Designing a minibinder against a bacterial sugar ABC transporter ATP-binding protein

Target sequence: MNDTSDANELNAQSDEAPAPRAEESGAESSEPPVLEVRGLGRRFGSVLALEDVNVSLHAGEVTCVVGDNGAGKSVFIKMLCGLIAPSSGEILLDGDPTEFSSPRQARSQGIVAVYQDLALAPLMSLWRNFFMGAEPVKGWGIFQRFDVAFAKQAMQAELEKLGVDLGDPDRAAHTLSGGERQGLAIARALYYGARVLILDEPTSALGVRQSGAVLRLIRRAAQRGTAVVLVTPKPQHAFWVGDRFLVFQRGRLVEDRKSETLTLESLSYLMAGGTEVEELETAIATA

Starting binder: MFIVDDEVLDEMLKQFEKIVEYADFPEEKLKKFKEIVEKLKEVIKKLEKDPNNEELRDEYWDLIDELLLLYQETYREYEKKQQ

The predicted pose of the binder on its target:
Amino acid sequence: MNDTSDANELNAQSDEAPAPRAEESGAESSEPPVLEVRGLGRRFGSVLALEDVNVSLHAGEVTCVVGDNGAGKSVFIKMLCGLIAPSSGEILLDGDPTEFSSPRQARSQGIVAVYQDLALAPLMSLWRNFFMGAEPVKGWGIFQRFDVAFAKQAMQAELEKLGVDLGDPDRAAHTLSGGERQGLAIARALYYGARVLILDEPTSALGVRQSGAVLRLIRRAAQRGTAVVLVTPKPQHAFWVGDRFLVFQRGRLVEDRKSETLTLESLSYLMAGGTEVEELETAIATA
Amino acid sequence: MFIVDDEVLDEMLKQFEKIVEYADFPEEKLKKFKEIVEKLKEVIKKLEKDPNNEELRDEYWDLIDELLLLYQETYREYEKKQQ
Repeated sequence: MNDTSDANELNAQSDEAPAPRAEESGAESSEPPVLEVRGLGRRFGSVLALEDVNVSLHAGEVTCVVGDNGAGKSVFIKMLCGLIAPSSGEILLDGDPTEFSSPRQARSQGIVAVYQDLALAPLMSLWRNFFMGAEPVKGWGIFQRFDVAFAKQAMQAELEKLGVDLGDPDRAAHTLSGGERQGLAIARALYYGARVLILDEPTSALGVRQSGAVLRLIRRAAQRGTAVVLVTPKPQHAFWVGDRFLVFQRGRLVEDRKSETLTLESLSYLMAGGTEVEELETAIATA
Repeated sequence: MFIVDDEVLDEMLKQFEKIVEYADFPEEKLKKFKEIVEKLKEVIKKLEKDPNNEELRDEYWDLIDELLLLYQETYREYEKKQQ
């Protein structure tokens, strides 16, 4: 019988939506982008799924990727994280052209996708899962030992930087809520050096409280210097955390907008395909 | 270089065996899990002798990912049967 009652969202900070972004100084990043795509395209047989995408991603920014289903969003992020290869164009990491033959290669270069379905060992502790495969040791040579105290402290420190409290590091992973799982996954990615964090609909299966918690930790990850790429169908979630918005339509990047140029209403309009509808309305009116 | 301890792999295998047995899952699930654990142990031995080998490190992490995915998927199926 696996009737556990302790897995509730024990340490959620608030039931509220995350606070609005802090007022920024208005300074634009003049630093080189961490990741660039130039002329990026992908073809599946006779179908051109993406065409001539040009984007720069910067450390410390949350870049939201938005558009209708089939607009190219999924293809774009899959190429960034190494799940599929480009048919044309190039991806540059720190200015150097790079090719990923697998998601693992992208991860080794600091590009990490966090999926809602994070693979954990359900009956093992949080700290075991956090360090699975890369467990810290102490001592030298034949005196190296598994450093449990360091592991627990390091996990808790990383979670604390994101404003996440998962309680007892010895609790079993299956007791985590969906939002708590996202918190652990993101903290782990950052601990292991993620410089570009790709989040594909990280709040889609979550209620309001858990979504708010995840959105707050996304903002904190960016504030700490991570380049975050967020895909979400929810305009409010995108607006709450996004610094910049990439609008995809019909396999093309049609808008690249900064948050200060948008309202929630105008973002919602763009996400619903408003420019495409506007074009149709104009064509009809002039026919 | 931090690598997973054989004792951790054995613990995961014991947990997985109990899940498969208790839920009466196909033996093929356990066979697959054991194969991944054995491959991991082999790669770990090779990494101990050649810790900077990038191909071995790639294989190591691919196997870790594969193991955890199978474990979690099987546990989710187990939970559904217990409802």

All structures and binding changes here were predicted by computation, and none was checked by measurement.

1. Q15L with D58W sharply decreased predicted affinity relative to the starting binder, the first template. Binder Gln15 had rested against target Leu123, and Asp58 had formed a salt bridge with target Arg104. Both mutations traded polar groups for hydrophobic ones, but with no reliable docking for the mutant, neither could be singled out.

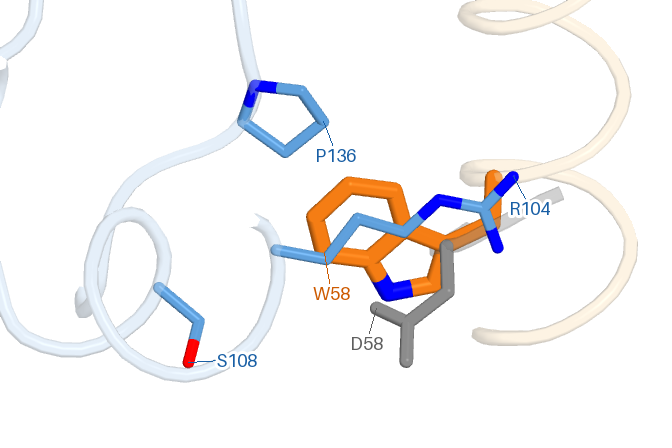
D58W near target Arg104 and Ser108, with the old side chain gray, the new one orange and target residues blue. Each close-up shows one of several predicted models, with close polar atoms joined by dashes; a bond that most other predictions lack is treated as absent in the text.

2. D58E with Y60K left predicted affinity about the same, so the template stayed. Glu58 lost the salt bridge and only grazed target Arg104. Lys60 kept the hydrogen bond to the backbone of target Gly133 but not the tyrosine's packing, while binder Trp61 picked up target Met132. Either the lost contacts mattered little or the changes offset each other.

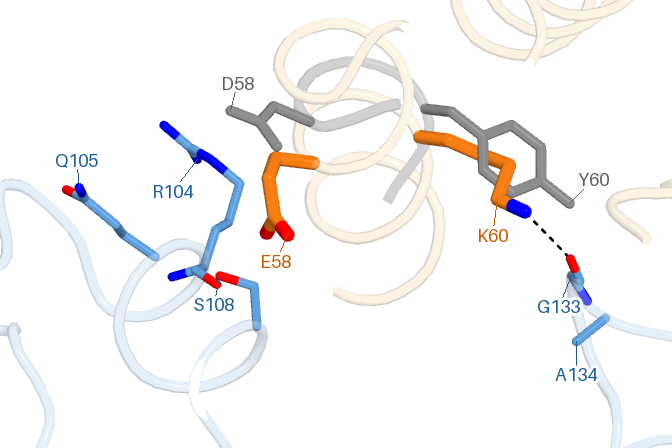
Y60K and D58E near target Arg104, Gly133 and Ala134.

3. Q15M, Y22V and L69K together were predicted to destabilize the complex severely, and no convincing pose emerged. Binder Tyr22 had made no consistent target contact, whereas Gln15 had touched target Leu123 and Leu69 had covered target Ala119. A charged lysine may have been a poor partner for that alanine's methyl group.

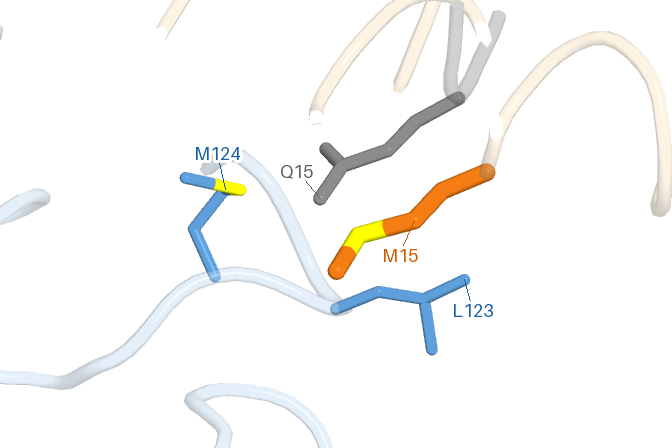
Q15M beside target Leu123 and Met124.

4. With D5S and Y71A, the modelled interface deteriorated badly, leaving the binder's placement uncertain. Binder Asp5 had only brushed target Glu135, but the Tyr71 ring had lain against target Ala121 and Pro122. Aromatic rings pack well on proline, so losing this one was the likelier cause, though it was not tested alone.

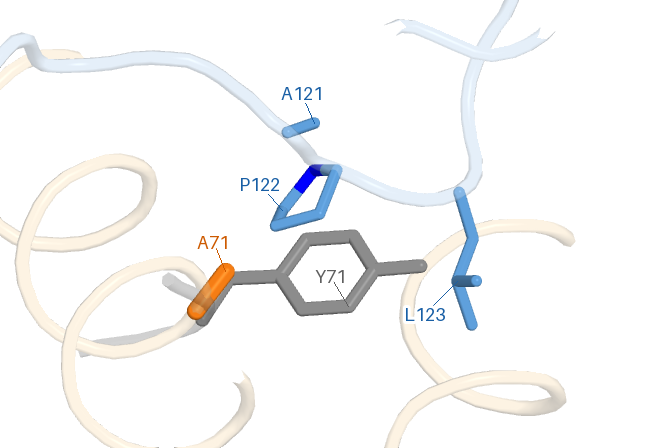
Y71A beside target Ala121, Pro122 and Leu123.

5. M12K alone was expected to reduce affinity greatly. Binder Met12 had nestled against target Met124 and Met132, and the mutant had no dependable pose. Lysine is similarly long and flexible, but burying its charge between methionines would probably be costly.

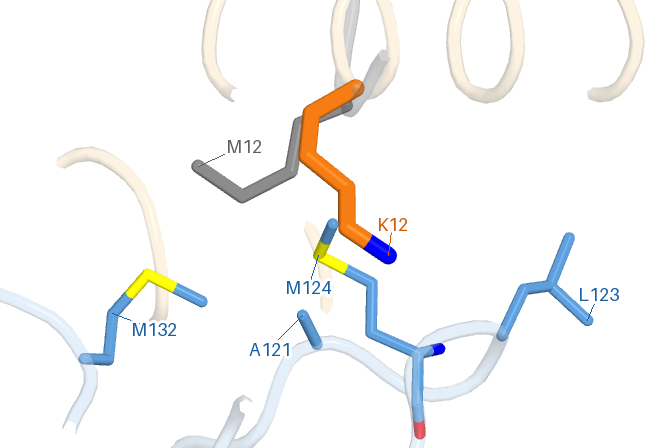
M12K laid onto the template's pose, near target Met124 and Met132.

6. K41R, W61L and Q72N were predicted to boost binding, and this mutant became the template. Binder position 41 stayed clear of the target. Trp61 had contacted target Arg104, Gly133 and Ala134, whereas Leu61 met Glu135. The shorter Asn72 kept the hydrogen bond to the target's Leu118 backbone, gave up those to Leu120 and Arg181, and packed against Leu120 and Pro122.

The binder also shifted: its Ile3 and Val4 reached target Phe131 and Met132, while its Tyr60 left Gly133. Smaller side chains may have allowed a better seating, but no single mutation could be credited.

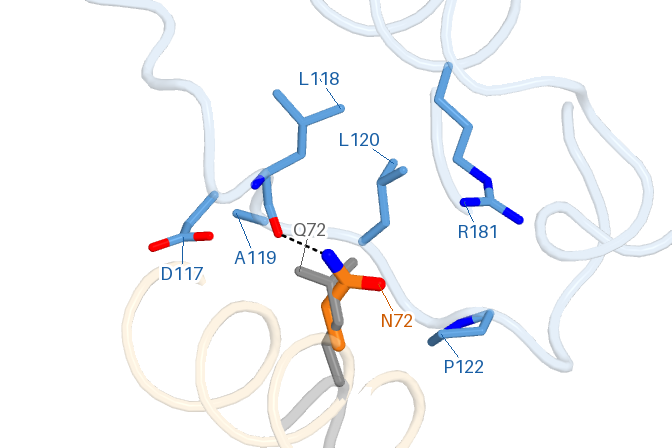
Q72N among target Leu118, Leu120, Pro122 and Arg181.

7. Predicted affinity fell steeply with I3F and L69E. Binder Phe3 retained target Phe131 and added Ala134, Trp140 and Phe146. However, Glu69 nearly lost the leucine's contact with target Ala119, and binder Leu68 came off target Leu120. The extra aromatic packing did not rescue a mutant that put a charge beside a nonpolar patch.

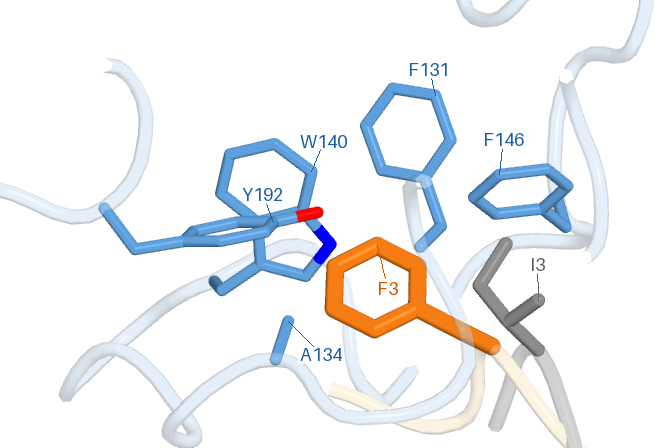
I3F among target Phe131, Ala134, Trp140 and Phe146.

8. E59K with Y75R was predicted to diminish binding drastically, and the mutant could not be placed with confidence. Binder Glu59 had lacked a regular partner, while Tyr75 had spanned target Pro122, Leu123 and His174. Arginine was probably a poor substitute for a ring on this largely nonpolar surface.

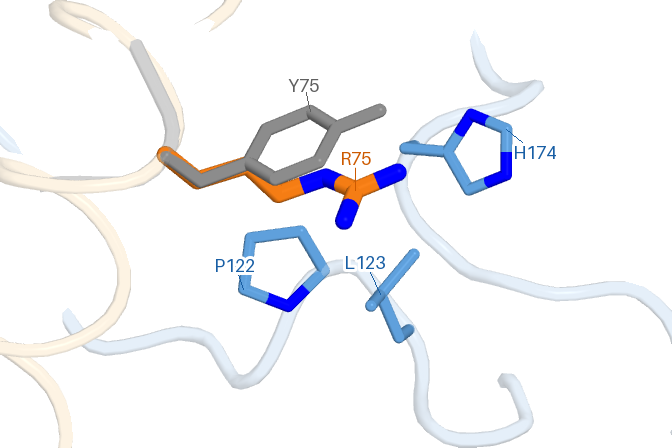
Y75R laid onto the template's pose, near target Pro122, Leu123 and His174.

9. E11N, E59H and Y71R caused a large decrease in predicted affinity, with no trustworthy complex to inspect. Binder Glu11 had leaned on target Met124, and Glu59 had made no lasting contact. As in mutant 4, the Tyr71 ring was removed from target Ala121 and Pro122, which again suggested its importance without isolating it.

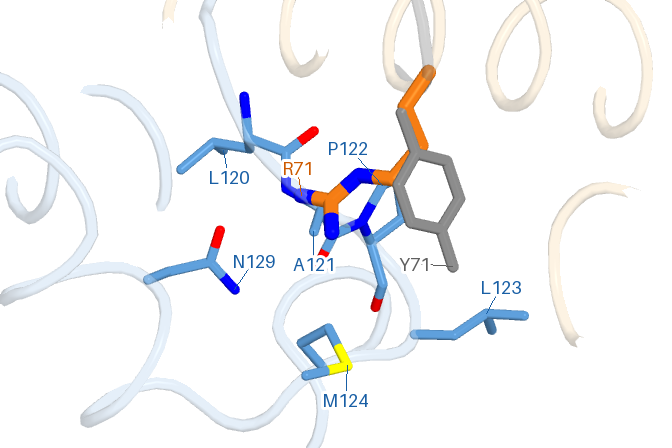
Y71R laid onto the template's pose, near target Ala121 and Pro122.

10. Y75F with R76H was expected to reduce affinity. Binder Phe75 kept the tyrosine's contacts with target Pro122, Leu123 and His174. His76 removed a positive charge near target Arg181 but found no partner. At the binder's N-terminus, Phe2 replaced Ile3 on target Phe131. These contacts did not clearly explain the decline.

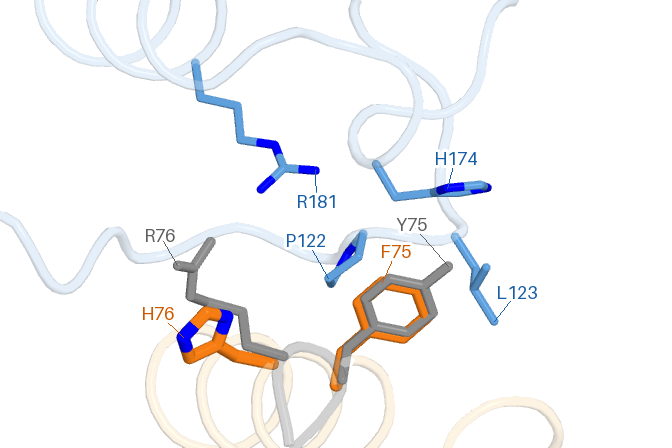
Y75F and R76H near target Pro122, Leu123, His174 and Arg181.

11. The modelled interface improved with K18S and D65M, and both were carried into the template. Neither residue at binder position 18 engaged the target. Met65 gave up the aspartate's salt bridge with target Arg107 and packed against Ala119, while binder Asn72 gained a backbone-to-backbone hydrogen bond with target Leu120. Binder Arg57 also moved away from the like-charged target Lys138. Nonpolar cover may have been worth more than the ion pair, although K18S could have contributed.

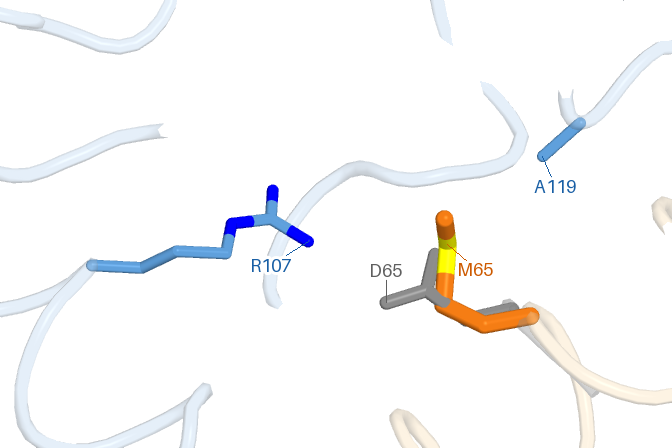
D65M near target Arg107 and Ala119.

12. V8W with L69E was predicted to destabilize the complex strongly, and no credible pose remained. Binder Val8 had sat loosely by target Met124, Arg128 and Met132, where tryptophan may have been too bulky. Glutamate in place of Leu69, the partner of target Ala119, was shared with mutant 7 and was also a suspect.

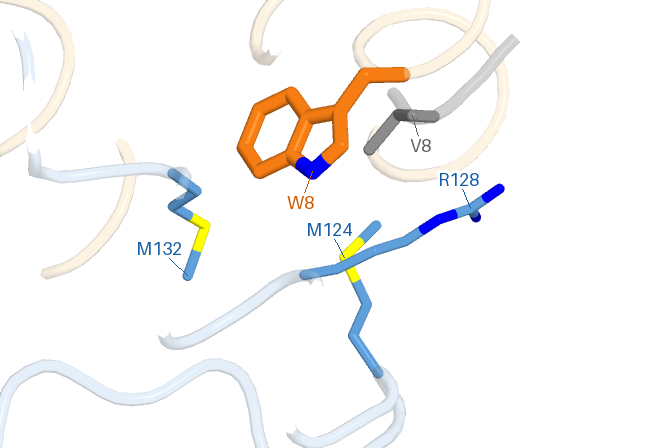
V8W near target Met124, Arg128 and Met132.

13. Combining E11A, L68I and N72Q markedly lowered predicted affinity and left the docking unresolved. Binder Glu11 had contacted target Met124, Leu68 had fitted among target Ala119, Leu120, Ala121 and Met132, and Asn72 had hydrogen bonded to the target backbone. Isoleucine's different branching may have spoiled a close fit. Gln72 had been compatible with the starting pose, though it might not have suited the shifted one.

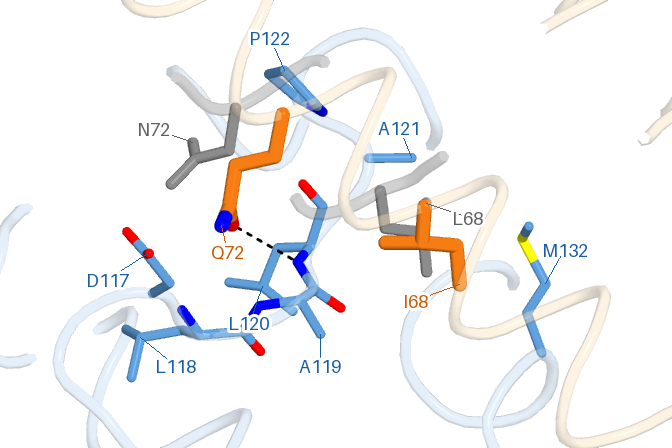
L68I and N72Q near target Leu118, Ala119, Leu120, Ala121 and Met132.

14. Q15W by itself was predicted to diminish binding greatly, with no well-defined pose. In the template, binder Gln15 both packed against target Leu123 and hydrogen bonded to its backbone. Leucine and methionine had also appeared here in poor mutants, suggesting that the site preferred a slender polar amide to a hydrophobic side chain.

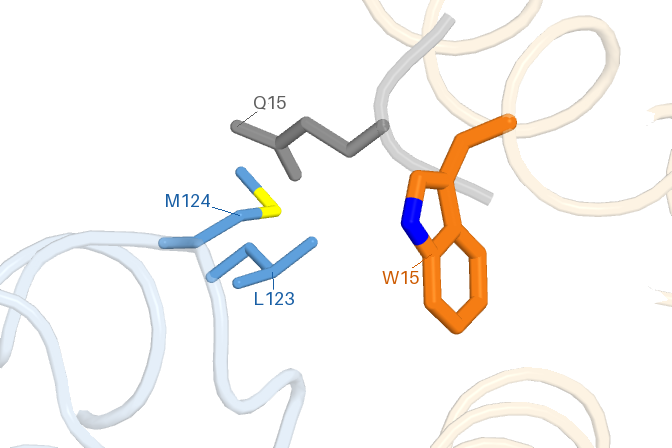
Q15W beside target Leu123 and Met124.

15. Predicted affinity decreased with M1L, V8I and L69Q. Binder Leu1 made firmer contact than methionine with target Gln144, as did Ile8 with target Met124 and Arg128, and Gln69 still reached target Ala119. The contacts offered no obvious cause, but every mutant that made position 69 polar or charged had lost ground.

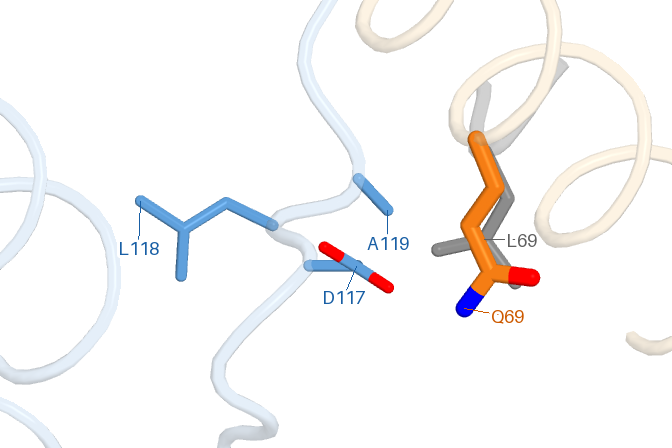
L69Q beside target Asp117, Leu118 and Ala119.

16. M1F, I3F and M12Q made the modelled interface deteriorate sharply, and the binding mode became uncertain. Binder Met1 had skimmed target Gln144, and Ile3 had contacted target Phe131 and Phe146. Like M12K, M12Q put a polar group between target Met124 and Met132, a plausible cause, although the phenylalanines could not be cleared.

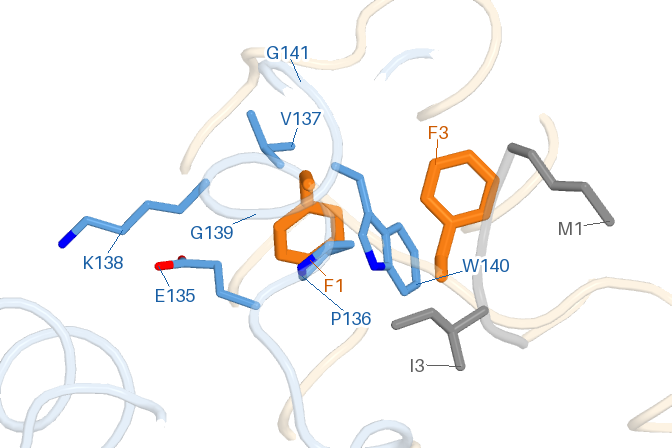
I3F and M1F laid onto the template's pose, near target Val137, Lys138 and Trp140.

17. I64M alone was expected to enhance affinity and was kept. Binder Ile64 had scarcely reached target Met132, whereas the longer, unbranched methionine packed against it, probably filling a gap. The pose shifted again. Binder Phe2 met target Ala134, Ile3 moved from target Phe131 to Val137, and Asp5 formed a salt bridge with target Arg128, while binder Val4 and Met12 left Met132.

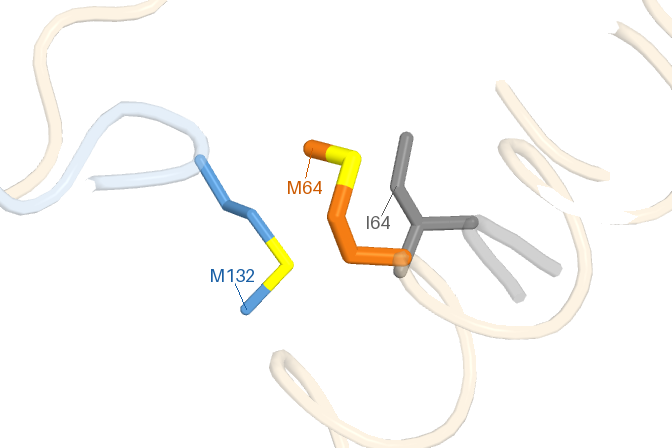
I64M beside target Met132.

Mutant 17 was the best design overall, carrying K18S, K41R, W61L, I64M, D65M and Q72N. Its interface was modelled with confidence, and its predicted affinity was far above the starting binder's.

Final binder: MFIVDDEVLDEMLKQFESIVEYADFPEEKLKKFKEIVEKLREVIKKLEKDPNNEELRDEYLDLMMELLLLYNETYREYEKKQQ

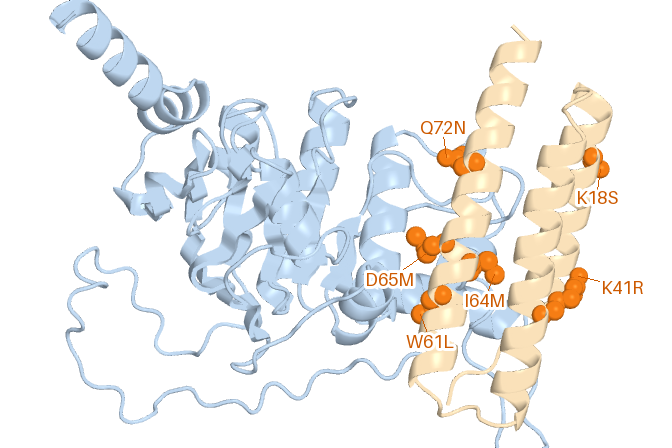
The final complex, with the target pale blue, the binder pale orange and side chains that differ from the start as orange spheres.

The predictions favored nonpolar cover over the target's Ala119 to Met124 loop and Met132. On the binder, that meant methionines at 12, 64 and 65, leucines at 68 and 69, and tyrosines at 71 and 75 against target Pro122. Of these, only positions 12 and 64 were tested singly.

The favored polar residues were binder Gln15 and Asn72, hydrogen bonded to the backbones of target Leu123 and Leu118. Around the edge, the final model paired binder Asp5, Glu7 and Glu11 with target Arg128, Asp62 with target Arg107, and Arg76 with target Asp117, although the original salt bridges from binder positions 58 and 65 appeared dispensable.

The predictions argued against polar or charged side chains at binder positions 12 and 69, loss of the rings at 71 and 75, and hydrophobic replacements at 15. More tentatively, they also disfavored bulky aromatics at 3 and 8.